The starting design is an 87-residue minibinder set against a DUF1840 domain-containing protein from Inhella. All structures and binding outcomes here come from computational prediction, not measurement.

Target sequence: MLIAFRSKADADVLMLWGPAQEVLNALGRLPAPEGIFLPEHIGAALQALELALQQPPIEADAGTDSQDDDTLVTLRRRAWPVKSQLERALAMKVPVLWGPA

Starting binder: SQVEKDLDQMLRIAKKVIKRMKKEPDYEKQKRRIIRRLRRILKGIKPDKPHIIPIGGPGAKGVYIVAPSKGPKLTKKLIRKLIKALD

Computed backbone of the complex, before any changes:
């Protein structure tokens, strides 16, 4: 399933459902196939994303099976267009919607 | 596969944006910039990294395609089809 993040503030962002769920979870949302960030919700969502991208694994002693470092790099790259879209939408006071493309 | 169907949908959406771009007076400049970007992505595709493909300018008229990091053959195929659509 292809997901589109849409706003008047910036270009659409297209990604597959799996990656979209990871981005939505990092933004503090339960992954549903569609929804909305109202302008008043965007600040908290961006704050949640920043915390998710900056937190290392709590077990500072290395779990030998920890894939979290590579996962965080991948999340940072994948989330970047949505983060940019949300920042512009916040500045313009318009929503961001997501749903099937 | 479902991934292939979803990538075909990405391509269809991108082609609509490209069709609009071709009507703009600076299309040739935009085309050269995007093709240069796409060719760099083709040379540097790694299976563990997502690729973000900007089509059109920034703002509401363009689109960002977040290509899957798994399946680099399919991602390369998408990119080659995008280059062809820009011709």
């Amino acid at each position: 399933m292809l997901i589109a993040f849409r706003s008047k503030a910036d270009a659409d962002v297209l990604m597959l459902w799996g990656p979209a769920q990871e981005v939505l979870n990092a933004l503090g949302r339960l992954p549903a196939p569609e929804g909305i960030f109202l302008p008043e919700h965007i600040g908290a969502a961006l704050q949640a994303l920043e915390l998710a991208l900056q937190q290392p694994p709590i077990e500072a002693d290395a779990g030998t099976d920890s894939q979290d470092d590579d996962t965080l790099v991948t999340l940072r790259r994948r989330a970047w267009p949505v983060k940019s879209q949300l920042e512009r939408a916040l500045a313009m006071k318009v929503p961001v919607l997501w749903g099937p493309a | 596969s479902q991934v292939e169907k979803d990538l075909d949908q990405m391509l269809r959406i991108a082609k609509k944006v490209i069709k609009r771009m071709k009507k703009e007076p600076d299309y040739e400049k935009q085309k050269r910039r995007i093709i240069r970007r796409l060719r760099r992505i083709l040379k540097g595709i790694k299976p563990d990294k997502p690729h973000i493909i900007p089509i059109g300018g920034p703002g509401a008229k363009g689109v960002y395609i977040v290509a899957p990091s798994k399946g680099p053959k399919l991602t390369k195929k998408l990119i080659r089809k995008l280059i062809k659509a820009l011709d």

The binder's second strand pairs with a target strand, its Tyr64 and Val66 making backbone hydrogen bonds along the target's Asp12 to Leu14. The binder's first helix lies against the target's Met1, Leu2 and Leu14 to Leu16. Elsewhere, the binder's Pro50 and Ile52 rest on a target helix bearing Thr74, Arg77, Arg78, Trp80 and Pro81. Each trial makes replacements in the best binder so far, called the parent.

Trial 1. If D48E and G59M go into the binder, is the complex more or less stable?

Prediction: About equally stable, so the parent stays. Binder loop position 48 only grazes the target's Thr74, as aspartate or glutamate. Met59, also in a loop, gives up the backbone hydrogen bonds that glycine makes with the target's Asp10 and Ala11. Meanwhile, the binder's Lys61 gains a salt bridge to the target's Asp12 and a hydrogen bond to its Ser7 backbone, which may compensate.

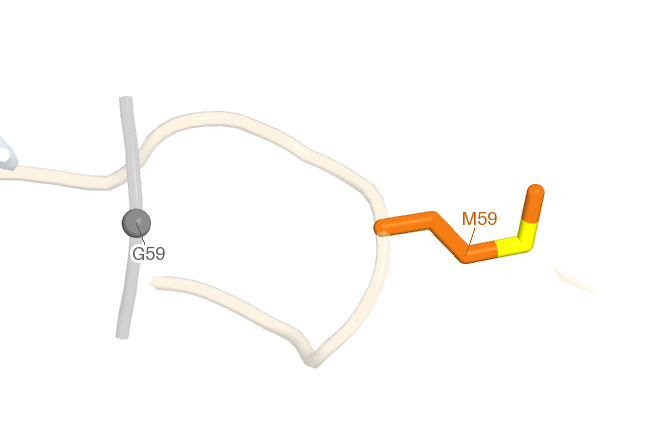
G59M with the old binder laid onto the new pose, the old side chain gray and the new orange; target residues, blue in close-ups, are too distant to appear. Dashes in these pictures mark polar contacts in a single prediction; only those that persist from model to model count as bonds in the text.

Trial 2. What do D48G and G59R do to the binder's recognition of the target?

Prediction: Recognition improves, and this becomes the parent. Gly48 still just brushes the target's Thr74. Arg59 loses glycine's hydrogen bonds and finds no lasting partner, while the binder's Lys61 again pairs with the target's Asp12. Much the same happens in trial 1, so the contacts do not explain the gain.

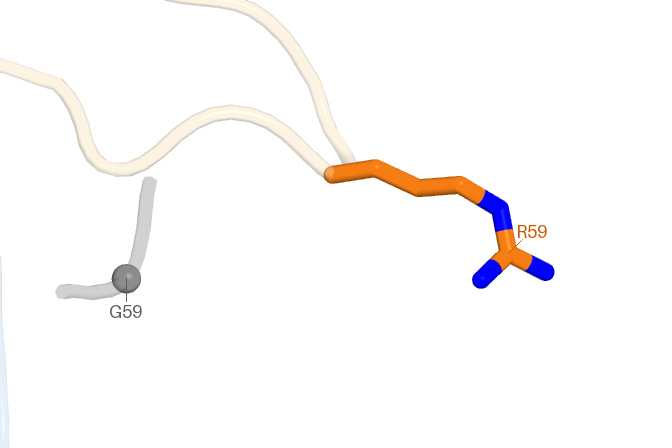
G59R with the old binder laid onto the new pose and no target residue near enough to draw.

Trial 3. Is the variant with K49I, P54F and S69A better than, worse than or the same as the parent for binding?

Prediction: Better, and all three replacements carry forward. The binder's Lys49 holds a positive charge beside the target's Arg77; isoleucine keeps the packing there without the repulsion, a plausible source of the gain. Phe54, in the binder's first strand, lightly touches the target's Ala11, which proline does not. Ala69 surrenders serine's hydrogen bond to the target's Arg78, and the binder's Gly62 loses its backbone bond to the target's Asp12. No single replacement can take the credit.

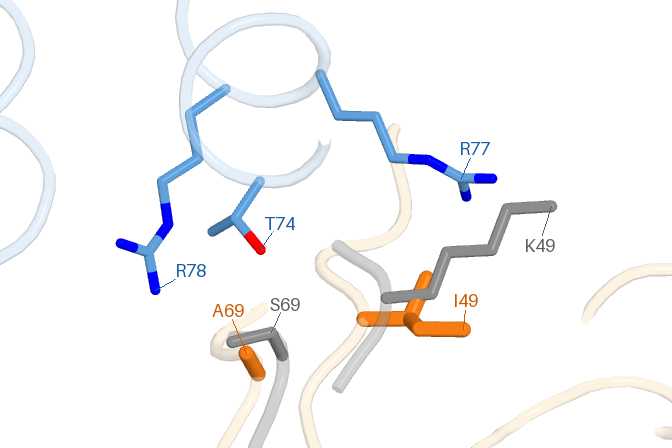
K49I and S69A with the target's Thr74, Arg77 and Arg78.

Trial 4. Would you call K43R, K70N and D87N a gain or a loss for binding?

Prediction: Seemingly neither, and the parent stands. These binder positions, in the second helix, a loop and the chain's end, have no sustained contact with the target before or after. The binder's Lys61 adds a hydrogen bond to the target's Asp10 backbone, without evident benefit.

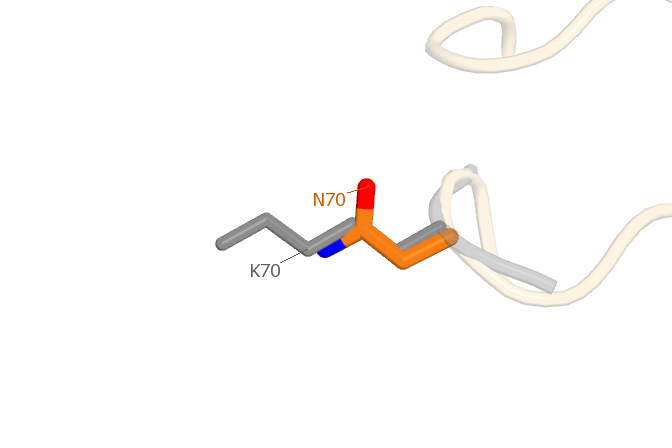
K70N, with no target residue within drawing range.

Trial 5. Briefly: K29R, G44N and K70N, and binding?

Prediction: No appreciable effect, so none is kept. Positions 29 and 44, in the binder's second helix, make no stable target contact with either side chain, nor does loop position 70. This likely explains the indifference.

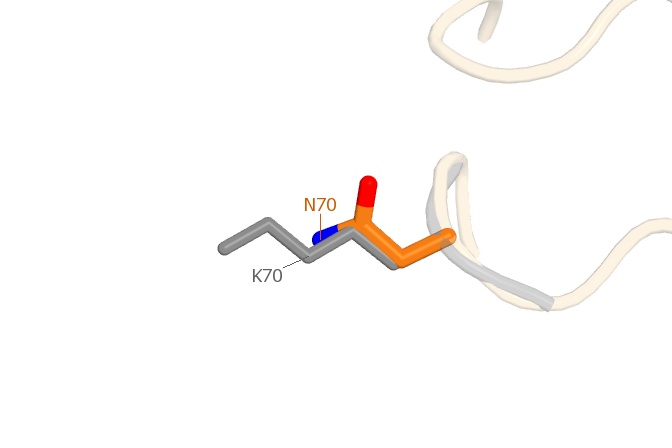
K70N, with no target residue close enough to show.

Trial 6. With I49K, I52P and L78F in the binder, does the complex become more or less stable?

Prediction: Less stable; the parent remains. Lys49 puts positive charge back beside the target's Arg77. In the binder's first strand, Ile52 packs against the target's Trp80 and Pro81, whereas proline meets Arg77 and Pro81 and lets go of the tryptophan. Proline also lacks the backbone NH that strands use for pairing. Either change could hurt. Position 78, in the binder's third helix, stays clear of the target.

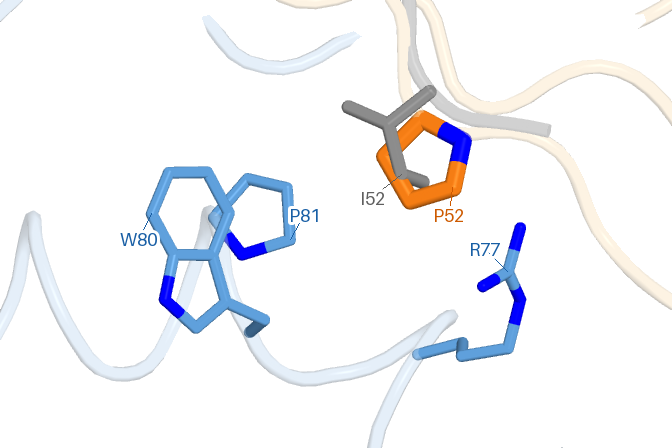
I52P with the target's Arg77, Trp80 and Pro81.

Trial 7. Can you help me see how F54M and G62V affect recognition of the target?

Prediction: Recognition suffers, and both are dropped. Met54 loses phenylalanine's light touch on the target's Ala11. Val62 presses on that alanine, where the binder's loop glycine only skims it and Asp12. The binder's Ile52 also loses the target's Trp80. A branched side chain may restrict a loop shape that glycine adopts easily.

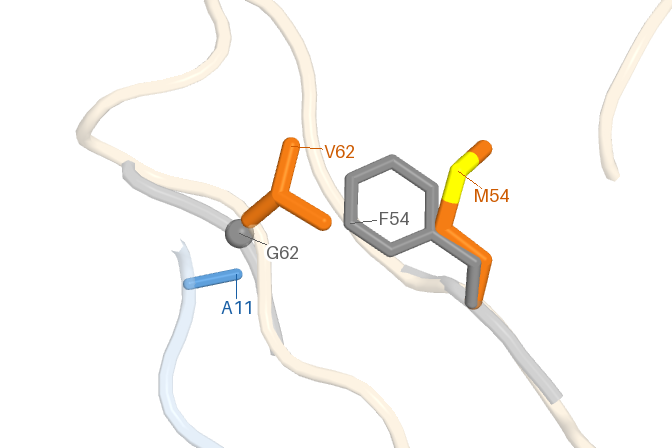
G62V and F54M with the target's Ala11.

Trial 8. Does the M10F and V63H variant bind better than the parent, worse, or the same?

Prediction: Much worse, so the parent holds. Phe10, in the binder's first helix, meets the same target residues as methionine: Leu2, Leu14 and Met15. His63, in the second strand, likewise keeps valine's partners, the target's Asp12 and Leu14. The binder's Lys61 and Gly62 even gain hydrogen bonds, so the contacts do not account for the drop. Perhaps rigid rings, one of them polar, fit poorly around the target's Leu14.

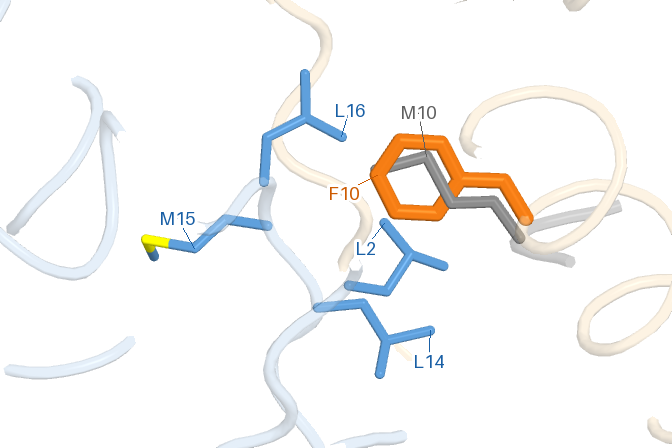
M10F with the target's Leu2, Leu14, Met15 and Leu16.

Trial 9. In your view, are G48N, I52L and K61R a gain or a loss for binding?

Prediction: Apparently a wash, leaving the parent in place. Asn48 grazes the target's Thr74 as glycine does, and Leu52 preserves the hydrophobic packing on its Trp80 and Pro81. Arg61 keeps lysine's hydrogen bond to the target's Ser7 backbone but trades the Asp12 salt bridge for a bond to the Asp10 backbone. That particular salt bridge therefore looks replaceable.

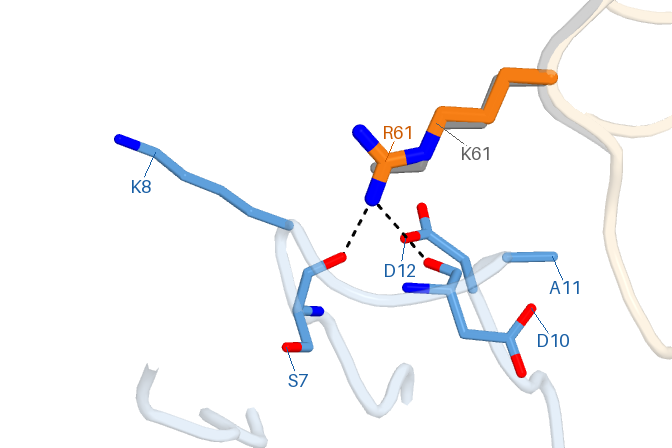
K61R with the target's Ser7, Lys8, Asp10, Ala11 and Asp12.

Trial 10. In a word or two: G62M and A69D, and binding?

Prediction: They impair it and are set aside. Met62 turns glycine's glancing contact into packing on the target's Ala11 and a backbone bond to its Asp12. Asp69 forms a salt bridge with the target's Arg78, which alanine scarcely reaches. However, the binder's Asp6, Lys61 and Pro68 lose contacts with the target's Leu2, Ser7 and Leu16, respectively. The local gains may come at the cost of the wider fit.

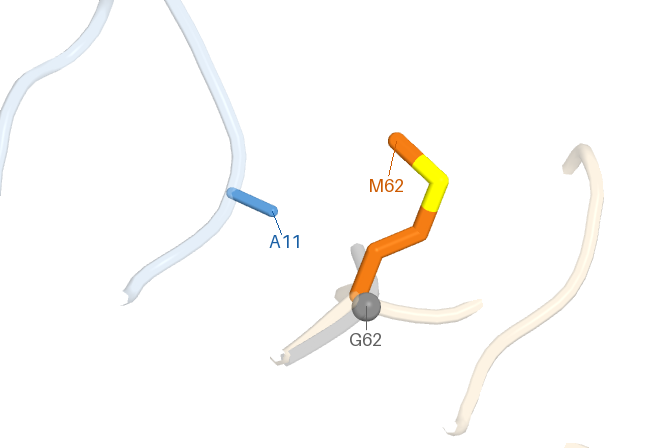
G62M with the target's Ala11.

Trial 11. If the binder takes V3F, Y64W and V66A, is the complex more or less stable?

Prediction: Less stable, and the parent is retained. Phe3, in the binder's first helix, rests on the target's Leu16 just as valine does. The second strand keeps its backbone bonds, but Trp64 loses tyrosine's contact with the target's Ala11, and the shorter Ala66 holds the target's Met15 without reaching Arg78. Strand pairing seems to need well-fitted side chains alongside it.

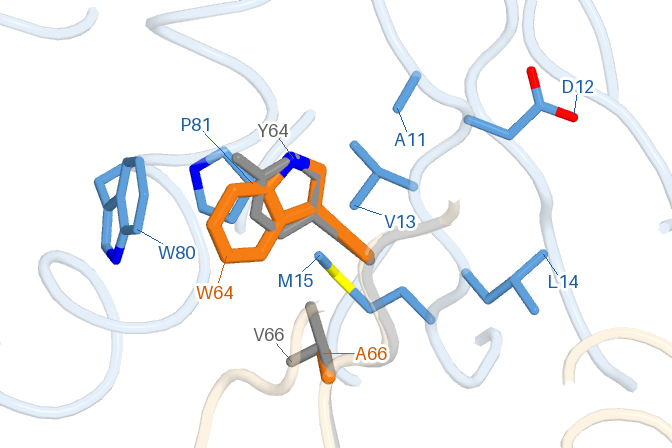
Y64W and V66A with the target's Ala11 through Met15, Trp80 and Pro81.

Trial 12. I wonder how well the binder recognises the target with D6R, V66F and A69Q?

Prediction: Recognition suffers greatly; none carries forward. Arg6, in the binder's first helix, keeps aspartate's packing but loses its hydrogen bond to the target's Met1 backbone. Phe66 extends beyond valine's partners to the target's Val13, Arg77 and Pro81, and Gln69 gains a hydrogen bond to its Arg78. Yet the binder's Met10 loses the target's Met15, and Ile49 loses its Arg77. The large ring may be displacing neighbours.

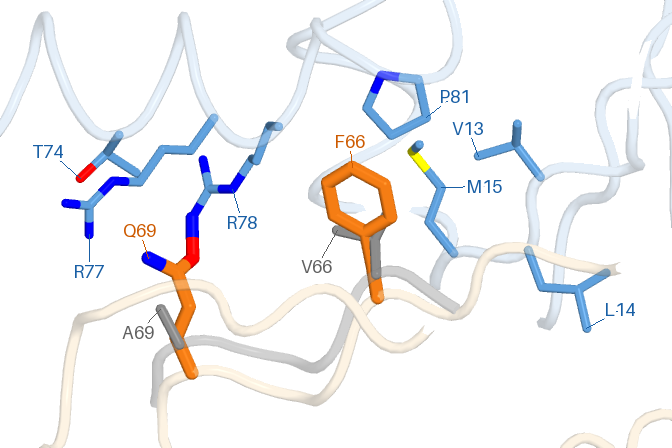
V66F and A69Q with the target's Val13 through Met15, Thr74, Arg77, Arg78 and Pro81.

Trial 13. Can you tell me whether the K61T and G62W variant is better, worse or the same for binding?

Prediction: Far worse, so the parent stays. Short, uncharged Thr61 loses both of lysine's links, to the target's Ser7 and Asp12. Trp62, for all its bulk, touches the target's Ala11 and Asp12 as faintly as glycine. The binder loop probably loses an anchor and some flexibility together.

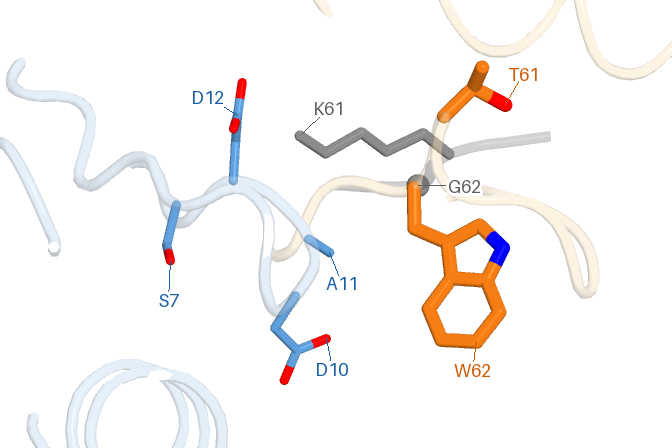
K61T and G62W with the target's Ser7, Asp10, Ala11 and Asp12.

Trial 14. Would you judge D6Y and V63A a gain or a loss for binding?

Prediction: Seemingly a loss, and neither is kept. Tyr6 retains the target's Leu16 but forfeits aspartate's hydrogen bond to Met1 and its packing on Met1 and Leu2. Ala63 no longer reaches the target's Leu14 as valine does, and the binder's Met10 loses the target's Met15. Thinner packing across this hydrophobic patch is a likely cause.

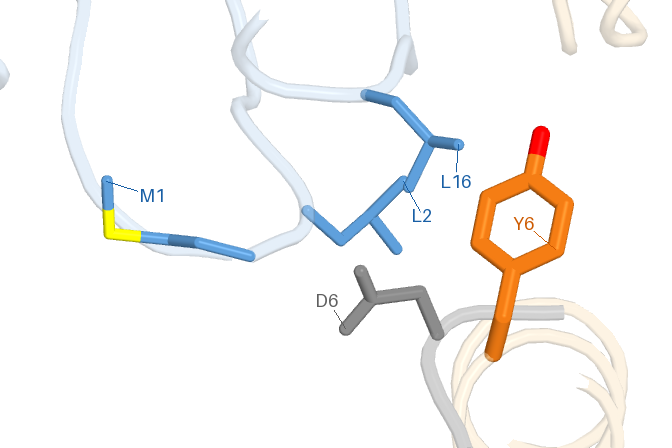
D6Y with the target's Met1, Leu2 and Leu16.

Trial 15. Briefly: I52P and I65F, and binding?

Prediction: They impair it severely; the parent stands. Pro52 again loses the target's Trp80, keeping only Pro81. Phe65, in the binder's second strand, sits more firmly on the target's Leu14 than isoleucine does, but the binder's Tyr64 loses the target's Ala11. Proline is a suspect, given trial 6, though it is never tested alone.

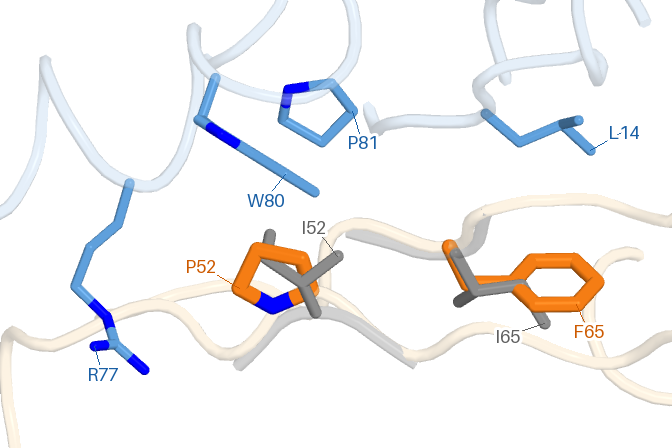
I52P and I65F with the target's Leu14, Arg77, Trp80 and Pro81.

Trial 16. Would A60K, Y64R and I65F make the complex more or less stable?

Prediction: Less stable, so the parent is unchanged. Binder loop position 60 has no lasting target contact either way, and Phe65 again packs against the target's Leu14. Arg64 keeps the backbone bonds and gains a salt bridge to the target's Asp10, but abandons tyrosine's packing on Ala11, Val13, Trp80 and Pro81 and approaches the target's positive Arg88. An ion pair seems a poor exchange for that aromatic fit.

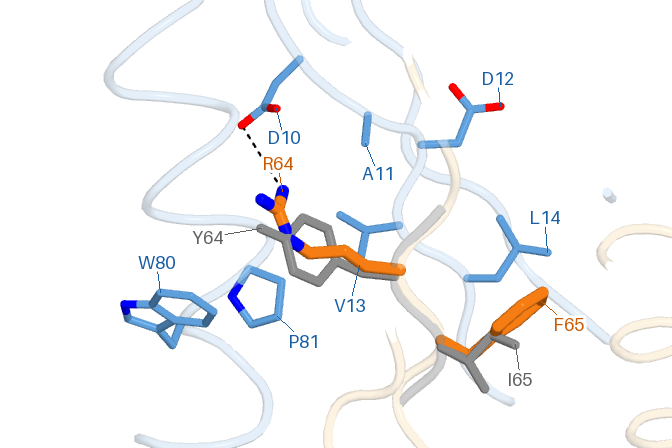
Y64R and I65F with the target's Asp10 through Leu14, Trp80 and Pro81.

The best design overall comes from trial 3 and carries D48G, K49I, P54F, G59R and S69A. It is predicted to bind far better than the start, with a confidently modelled interface.

Final binder: SQVEKDLDQMLRIAKKVIKRMKKEPDYEKQKRRIIRRLRRILKGIKPGIPHIIFIGGPRAKGVYIVAPAKGPKLTKKLIRKLIKALD

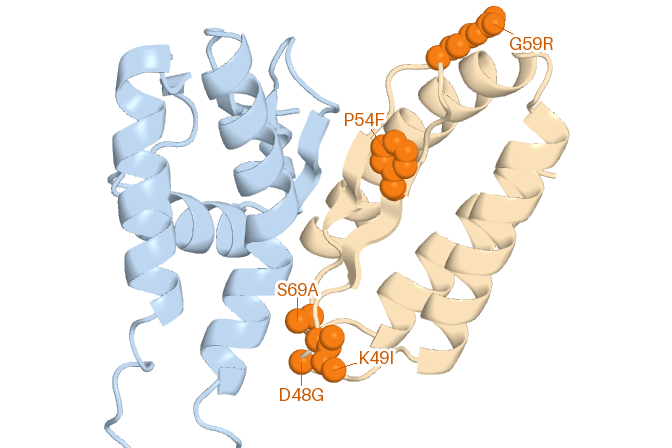
The whole final complex, with the target pale blue, the binder pale orange and side chains that differ from the start as orange spheres.

What, then, does this target want? With every trial combining replacements, individual preferences are inferences. The predictions favor a binder strand paired with the target's Asp12 to Leu14, carrying valine at 63 and 66 and tyrosine at 64. Against the target's helix, they favor an uncharged, hydrophobic residue at binder position 49, the retained Pro50, and isoleucine or leucine at 52. In the binder's first helix, they favor Asp6 bonding to the target's Met1 and flexible Met10 on its hydrophobic patch. The loop before the binder's second strand does best with lysine or arginine at 61 and glycine at 62.

They argue against positive charge beside the target's Arg77, proline at binder position 52, larger residues at 62, and either rings or alanine at 63 and 66. Above all, they favor preserving the existing packing over adding a salt bridge or hydrogen bond at its expense.